# Fitting a nanobody to a BrnT family toxin

A helix-borne tryptophan is the landmark of this site on a bacterial BrnT family toxin. Nothing here is measured in a laboratory: structures and outcomes are all computed.

Target sequence: MEFRWIEWNVQHIAQHGVEPEEAEEVVLTGVTMKGREDTLIATGPTSEGRFLFVVYKKDGNQVFVITARNMTEKEKRSWRKRYGKKKRRP

Starting nanobody: QVQLVESGGGLVQAGGSLRLSCAASGITSRIFRTGWYRQAPGKERELVAGILTIDGDTYYADSVKGRFTISRDNAKNTVYLQMNSLKPEDTAVYYCAADLLSRPGYDYWGQGTQVTVSS

Predicted starting complex, target first:
């Protein structure tokens, strides 16, 4: 799986304070669901605890991130109810 | 196929304003992003501003923040770049580019429109 980064998608997510590496982590480790038209959505935390909402397109083994942002408080609450487990960590 | 036609370029004095238009035709329902780029003589093309159709989110180069505004008229399949407080450094050929979900990251480009800001 290869991520394709170009000037505009890097700059777009940077406006949400998201770095490519963070978006990649959530695509690889998060919960995936279908988005609008042929897009996919990955949601979940980074290893540093930041919850992201990532919209991407997959074409073969190539992934193109369209947007990435912090999850809202409502989205995090719903996510924890559906996918979260009791945590023993800090 | 998508075709993009820029308009609204011209000569303007420093401190003035111009509004660029990027009219799209063809298979426009699959456009998910429109961006404006510019290229000054002897310089590489740079991203100026962009807008996504999926949520209307926008982004701007630092050099134009607070002066330029991108917007979209969905009914007309047209994206605008309002350029205020223009400086001679904004002189360039301005291009719009559209990105389609069928091949994201492989922009379709317009022919460009010249913007010249005199001091």
């Amino acid at each position: 799986m290869e991520f394709r980064w170009i000037e505009w998608n890097v700059q777009h997510i940077a406006q949400h304070g998201v770095e490519p590496e963070e978006a990649e982590e959530v695509v690889l480790t998060g919960v995936t669901m279908k988005g609008r038209e042929d897009t996919l959505i990955a949601t979940g935390p980074t290893s540093e605890g930041r919850f992201l909402f990532v919209v991407y397109k997959k074409d073969g083994n190539q992934v193109f991130v369209i947007t990435a942002r912090n999850m809202t408080e409502k989205e995090k609450r719903s996510w924890r109810k559906r996918y979260g487990k009791k945590k023993r960590r800090p | 196929q998508v075709q993009l036609v820029e308009s609204g370029g011209g000569l303007v004095q420093a401190g003035g304003s111009l509004r660029l238009s990027c009219a799209a035709s063809g298979i426009t329902s699959r456009i998910f992003r429109t961006g404006w780029y510019r290229q000054a003589p002897g310089k590489e093309r740079e991203l100026v501003a962009g807008i996504l159709t999926i949520d209307g989110d926008t982004y701007y180069a630092d050099s134009v923040k607070g002066r330029f505004t991108i917007s979209r008229d969905n009914a007309k399949n047209t994206v605008y770049l309002q350029m205020n407080s223009l400086k001679p450094e904004d002189t360039a050929v301005y291009y719009c580019a559209a990105d389609l979900l069928s091949r994201p990251g492989y922009d379709y480009w317009g022919q460009g429109t010249q913007v010249t800001v005199s001091s």

Numbering is sequential along each chain, and mutations always belong to the binder. At the start, binder F32, R33, L47, L52 and Y59 surround target W8, and binder D99 hydrogen-bonds to it. CDR2 also meets target H12, Q15 and H16, while CDR3 reaches target R4, K57 and F64. Each variant is compared with the best design so far, called the template.

## R33M and L52Q

Hypothetically, would R33M with L52Q make binding worse or better? Far worse, by prediction. Both original residues, in CDR1 and CDR2, lie against target W8, and L52 also meets target H12. The variant has no reliable pose. Polar glutamine may cover those rings poorly, but the mutations' effects cannot be separated.

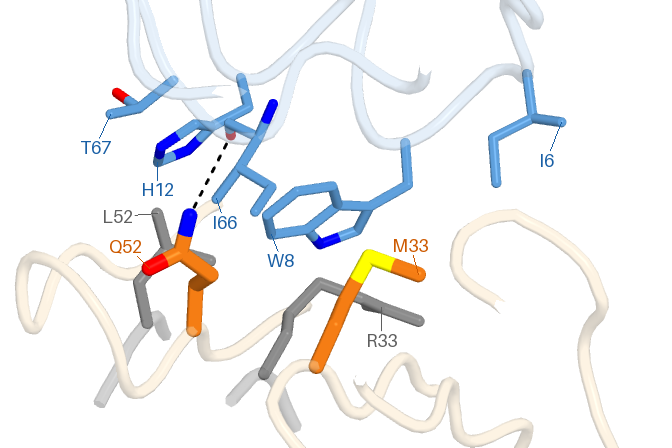
L52Q and R33M near target W8 and H12, with old side chains gray, new ones orange and target residues blue. Each close-up shows one of several predicted models, with close polar atoms joined by dashes; the text counts only contacts that most of the models share.

## F32W and G105L

F32W with G105L: good idea or bad? Bad; predicted binding drops sharply. In the template, CDR1's F32 touches target W8 and I66, and CDR3's G105 backbone hydrogen-bonds to target R4. Both replacements add bulk, so crowding may be why the variant cannot be placed confidently.

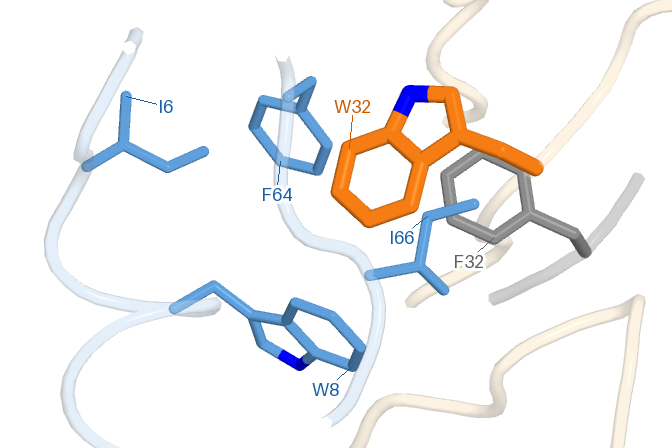
F32W beside target W8, F64 and I66.

## D57V and G105Y

Consider D57V with G105Y. Does the pair raise, lower or preserve predicted binding? It lowers it greatly, leaving no dependable pose. Valine cannot reproduce the side-chain hydrogen bonding of CDR2's D57, which engages target H16, and tyrosine may distort the backbone that meets target R4.

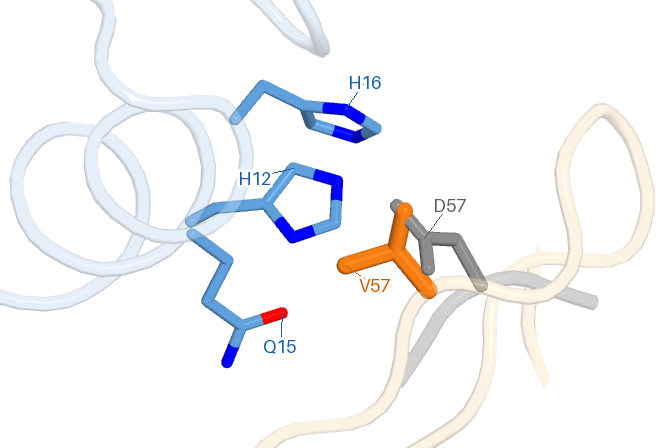
D57V beside target H12, Q15 and H16.

## I54F and D107L

Would I54F with D107L make binding worse or better? Better, by prediction, and this becomes the template. In CDR2, I54 only grazes the target's strands, whereas F54 rests on target I66. In CDR3, D107 has no lasting contact, whereas L107 reaches target I6 and W8. Either mutation may help by burying nonpolar surface. Elsewhere, binder F32 gains target F64, binder Y59 trades target W8 and H12 for Q11, and binder Y60 loses its backbone bond to target Q15.

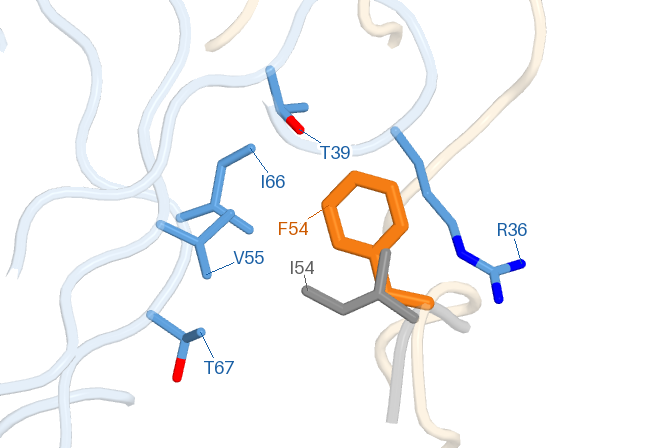
I54F among target R36, T39 and I66.

## R33Y and Y106Q

Is R33Y with Y106Q a good idea or a bad one? Neither, really; predicted binding holds steady and the template stays. Y33 covers target W8 as arginine does. CDR3's Y106 lies against target R4 and hydrogen-bonds to target Q62, while Q106 merely brushes R4. A gain at one position could be masking a loss at the other.

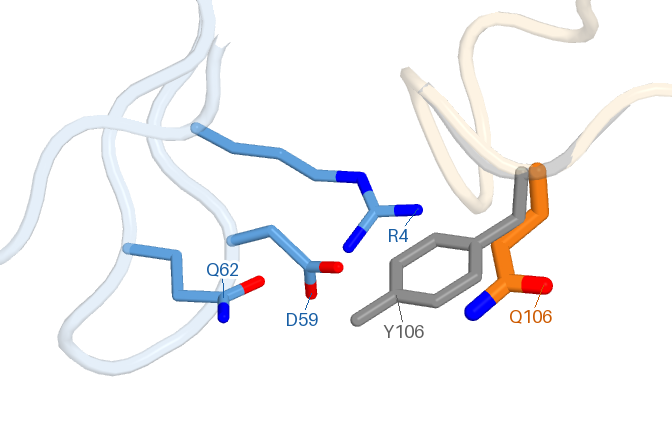
Y106Q near target R4, D59 and Q62.

## F32L and R33E

Does F32L with R33E raise, lower or preserve predicted binding? It lowers it steeply, and no convincing complex emerges. The template's F32 spans target W8, F64 and I66, with R33 also on W8. Leucine may underfill that space, and glutamate's negative charge may suit the tryptophan face poorly.

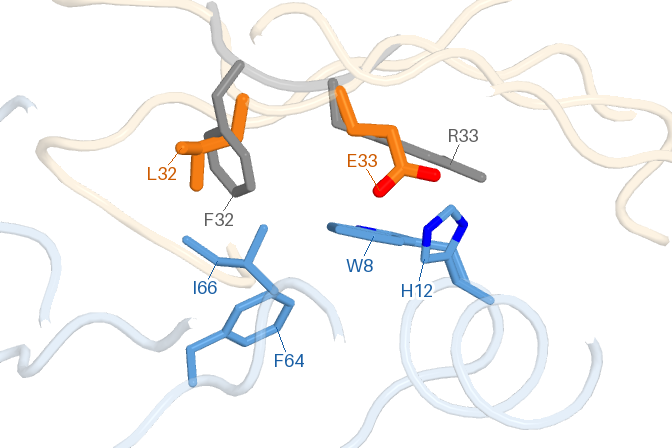
F32L and R33E overlaid on the template's pose, near target W8, F64 and I66.

## D57T and L101F

Would D57T with L101F leave binding worse or better? Much worse in the prediction, with no trustworthy pose. Binder D57 hydrogen-bonds to target H12 and H16, and CDR3's L101 backbone bonds to target K57. Neutral threonine may partner the histidines less well, or phenylalanine may crowd the strands.

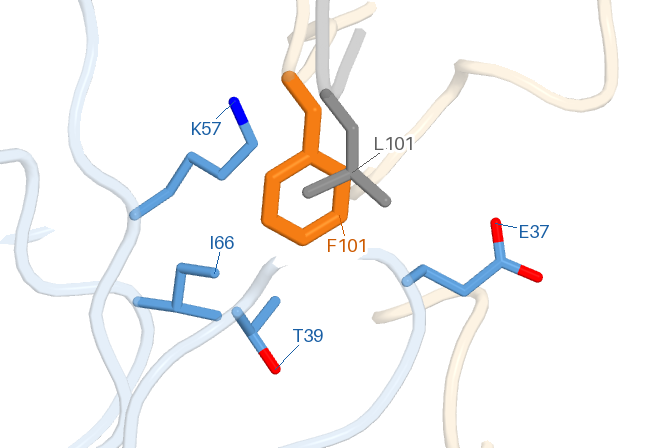
L101F overlaid on the template's pose, near target E37, T39 and K57.

## L52D and Y106F

L52D with Y106F: good idea or bad? Bad; expected affinity falls a long way. L52 touches target W8, H12 and I66, but D52 keeps only H12, adding a hydrogen bond there. F106 stays on target R4 but lacks the hydroxyl and loses the bond to target Q62. Binder F32 also slips off target W8 and F64. Putting a charge into this nonpolar cluster is a plausible cost.

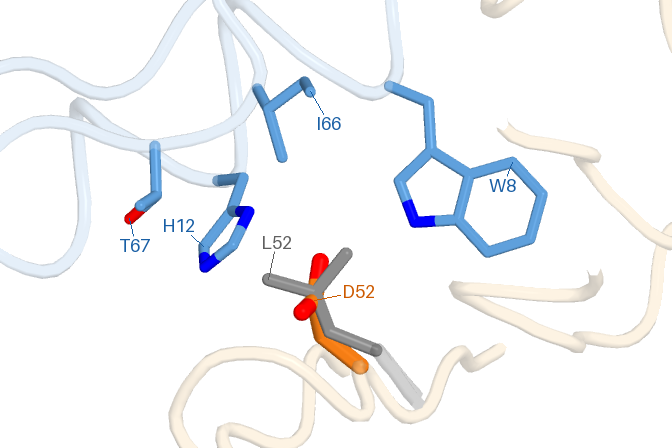
L52D among target W8, H12 and I66.

## R33Y and T53V

Consider R33Y with T53V. Is predicted binding raised, lowered or preserved? Raised, and both mutations join the template. Position 33 stays on target W8, and CDR2's position 53 has no stable target contact before or after, so the contacts do not explain the gain. Tyrosine may fit the tryptophan better, or valine may steady its loop.

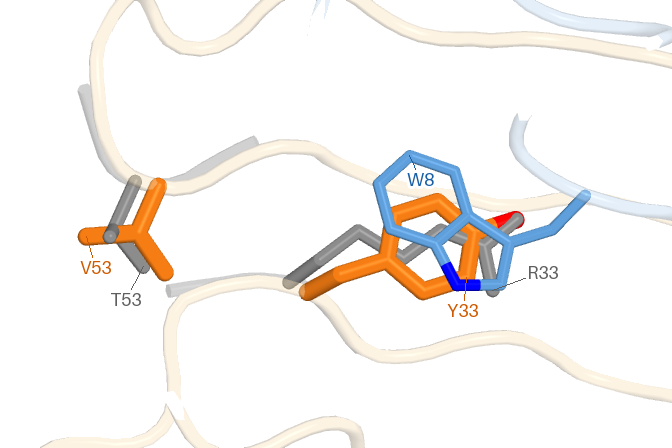
R33Y and T53V with target W8.

## G105K and Y106S

Hypothetically, would G105K with Y106S make binding worse or better? Far worse, as computed. Both template residues hold target R4, and Y106 also bonds to target Q62; the variant's placement is uncertain. As with earlier replacements of G105, the loop may need glycine's small size or backbone freedom.

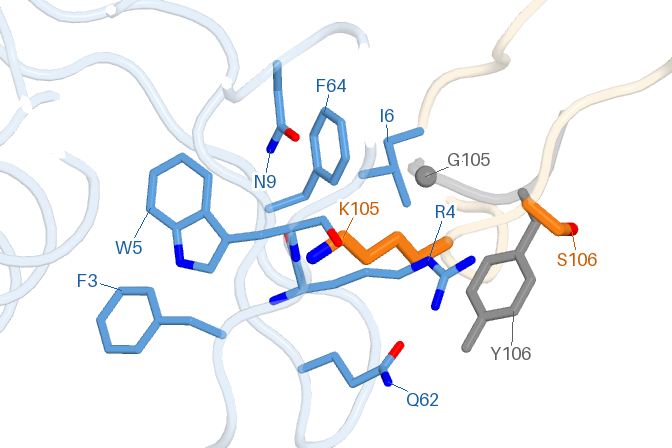
G105K and Y106S overlaid on the template's pose, near target R4, I6 and Q62.

## F54H and Y59T

Is F54H with Y59T good or bad for binding? Neither; predicted affinity is about level, so the template stays. Position 54 exchanges target T39 and I66 for R36. Also in CDR2, T59 keeps tyrosine's contacts with target Q11 and Q15 and adds a hydrogen bond to target H12. Binder R30 gains a salt bridge to target D38. These polar gains may offset lost packing.

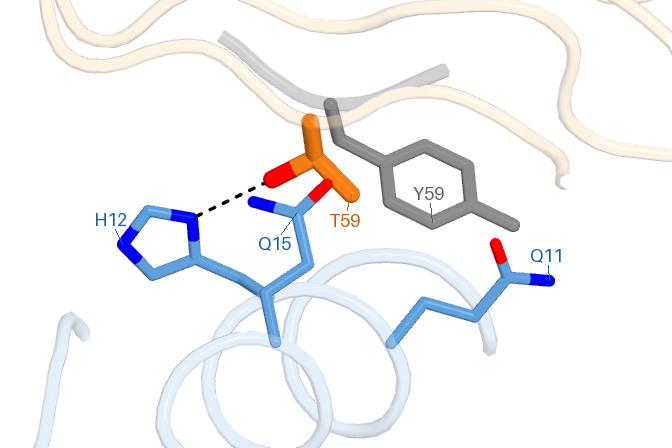
Y59T beside target Q11, H12 and Q15.

## R103N and Y106S

Does R103N with Y106S raise, lower or preserve predicted binding? It preserves it, and neither mutation is kept. In CDR3, N103 gives up a salt bridge to target D59, while S106 replaces tyrosine's contacts with a hydrogen bond to target R4. Since serine is tolerated here, G105K is the likelier culprit in its earlier pairing with Y106S.

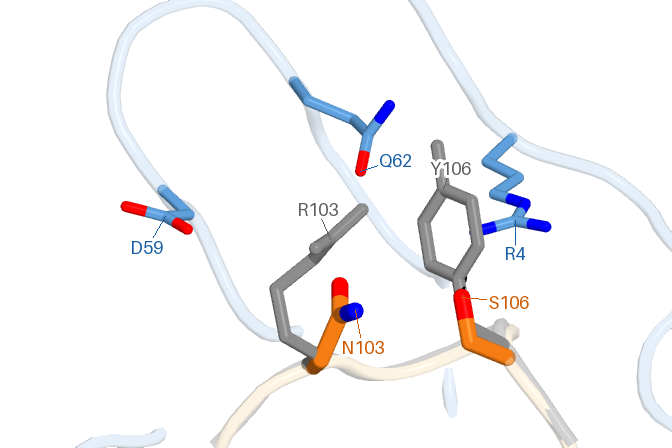
Y106S and R103N near target R4, D59 and Q62.

## T34M and D99A

Would T34M with D99A make binding worse or better? Far worse, by prediction. Alanine removes both the hydrogen bond and the packing between CDR3's D99 and target W8, and binder F54, L101 and Y106 each lose packing too. CDR1's position 34 has no steady target contact either way. That points toward D99A, although methionine could disturb the nanobody internally.

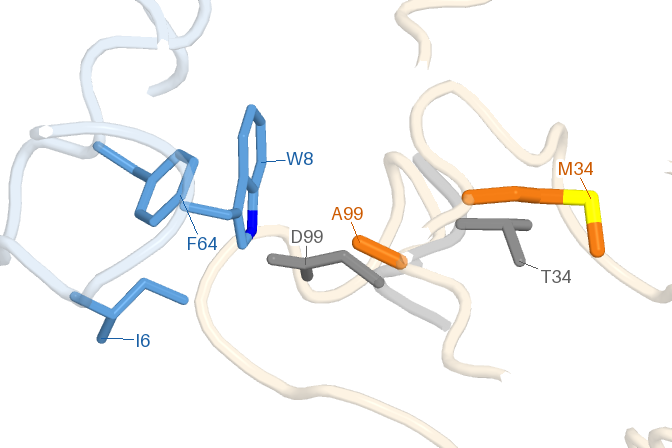
D99A and T34M with target I6, W8 and F64.

## D99A and Y106K

D99A with Y106K: good idea or bad? Bad; modelled binding drops heavily and no reliable pose remains. Alanine again cannot supply the side-chain hydrogen bond to target W8, and lysine would bring a positive charge to where tyrosine lies against positive target R4.

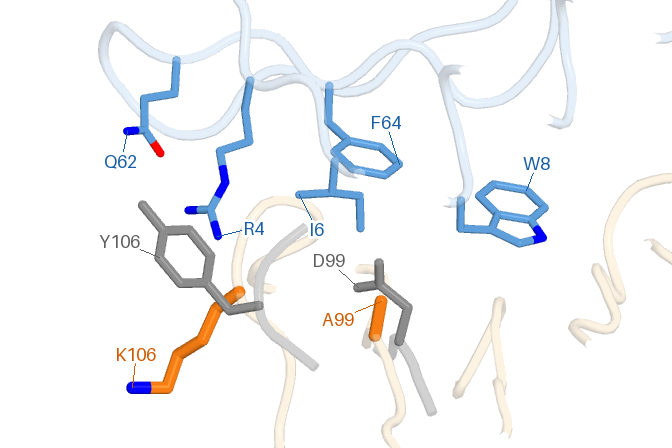
D99A and Y106K with target R4, W8 and Q62.

## Y33I and Y106W

Consider Y33I with Y106W. Does it raise, lower or preserve predicted binding? It lowers it. I33 keeps target W8 and adds F64, while W106 retains tyrosine's contacts and adds packing against target Q62. However, binder F32 leaves target W8, and binder L52 and D57 stop packing against target H12. The local gains may come at the expense of the central fit.

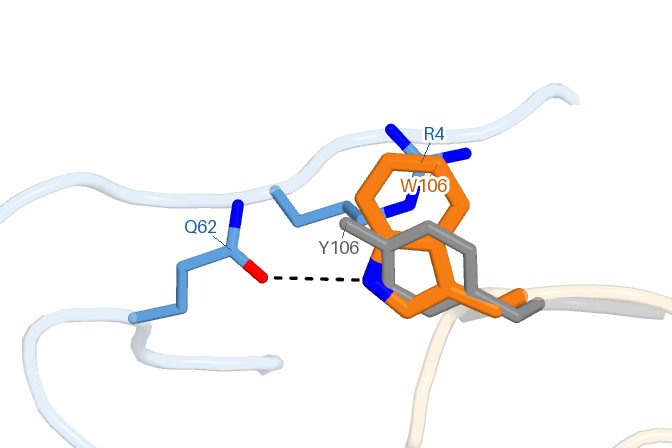
Y106W beside target R4 and Q62.

## L101I and L107M

Would L101I with L107M leave binding worse or better? Worse, in the prediction. I101 keeps leucine's backbone bond and packing with target K57, and M107 keeps target I6 while adding W8. The contacts do not account for the decline; isoleucine's branching near the backbone or methionine's flexibility might.

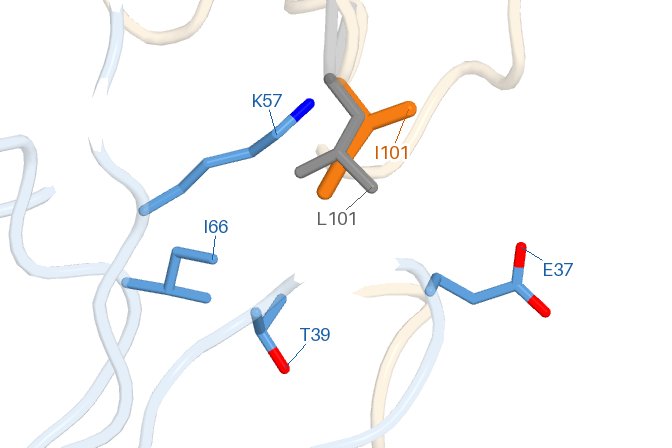
L101I among target E37, T39 and K57.

## L101Y and G105D

Is L101Y with G105D a good idea or a bad one? Bad; predicted binding falls sharply, with no credible docking. The template residues make backbone bonds to target K57 and R4, respectively. Aspartate might seem a natural partner for that arginine, but losing glycine or adding a bulky tyrosine could reshape the loop.

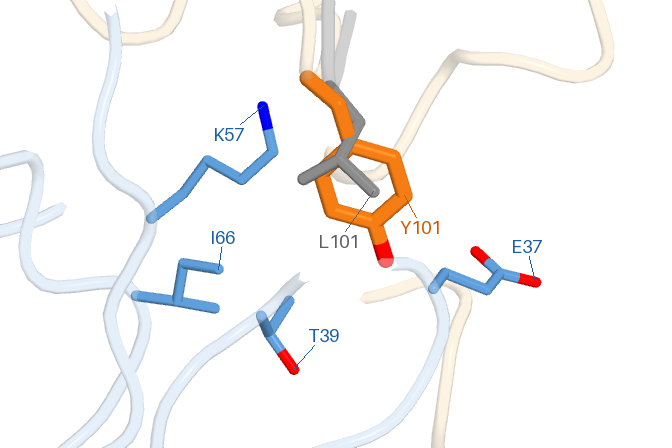
L101Y overlaid on the template's pose, near target E37, T39 and K57.

## Y33V and D99Y

Does Y33V with D99Y raise, lower or preserve predicted binding? It lowers it greatly, leaving the pose unresolved. Both template residues touch target W8. Valine offers that ring less surface, and tyrosine is probably too large to reproduce aspartate's hydrogen bond.

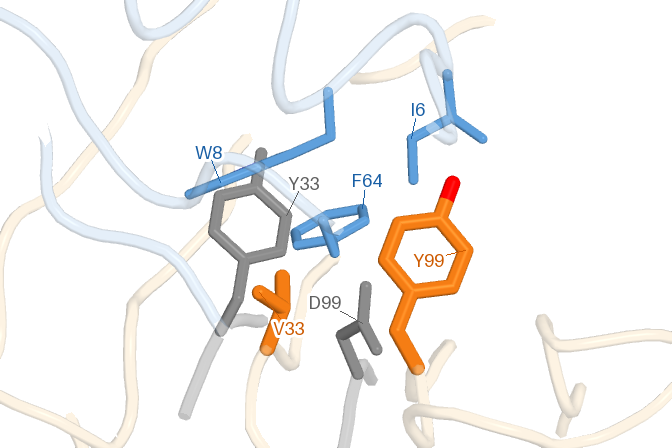
D99Y and Y33V near target I6, W8 and F64.

## L101D and P104L

Hypothetically, would L101D with P104L make binding worse or better? Far worse, as modelled. D101 forms a salt bridge with target K57 in place of leucine's backbone bond and packing. L104 keeps target K57 and F64 but loses D59, and binder Y106 loses its bond to target Q62. Proline may be shaping CDR3, and the new charge pair may be a poor exchange for the backbone bond.

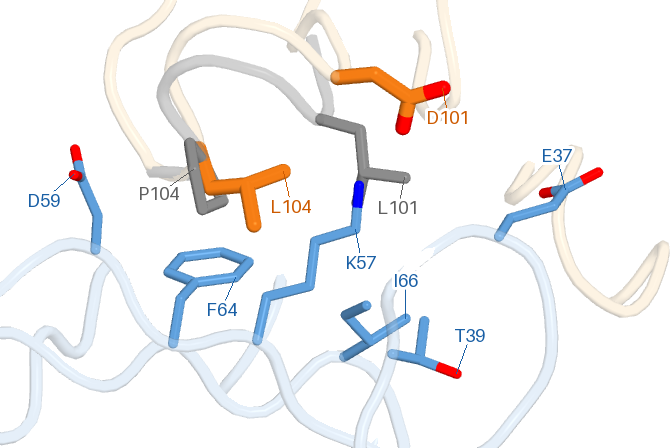
P104L and L101D near target K57, D59 and F64.

## What this target wants

The best design carries R33Y, T53V, I54F and D107L, and is predicted to bind far better than the start, with a confidently modelled interface.

Final sequence: QVQLVESGGGLVQAGGSLRLSCAASGITSRIFYTGWYRQAPGKERELVAGILVFDGDTYYADSVKGRFTISRDNAKNTVYLQMNSLKPEDTAVYYCAADLLSRPGYLYWGQGTQVTVSS

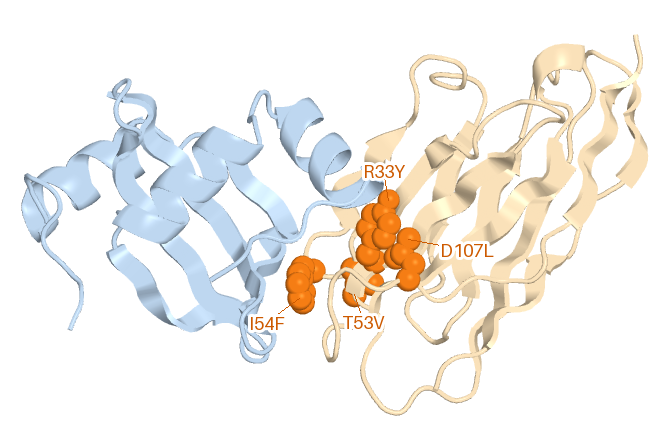
The whole final complex, with the target pale blue, the binder pale orange and side chains that differ from the start as orange spheres.

The predictions favor nonpolar cover over target W8 and its neighbors I6, F64 and I66. The binder supplies it with aromatic F32, Y33 and F54 and with leucines at 47, 52 and 107. They also favor short acidic hydrogen-bond partners: binder D99 for target W8, and binder D57 for target H16. In CDR3, they favor keeping L101, P104 and G105, a stretch whose backbone bonds to target K57 and R4.

Binder positions 54, 59, 103 and 106 accept certain polar replacements, though without net gain. Because mutations come in pairs, the preference at any single position remains an inference. With that limit, the predictions argue against negative charge at binder positions 33, 52 or 101, aromatic bulk at 101, resizing F32, and replacing D99 or G105. An added contact alone is no assurance of better predicted binding.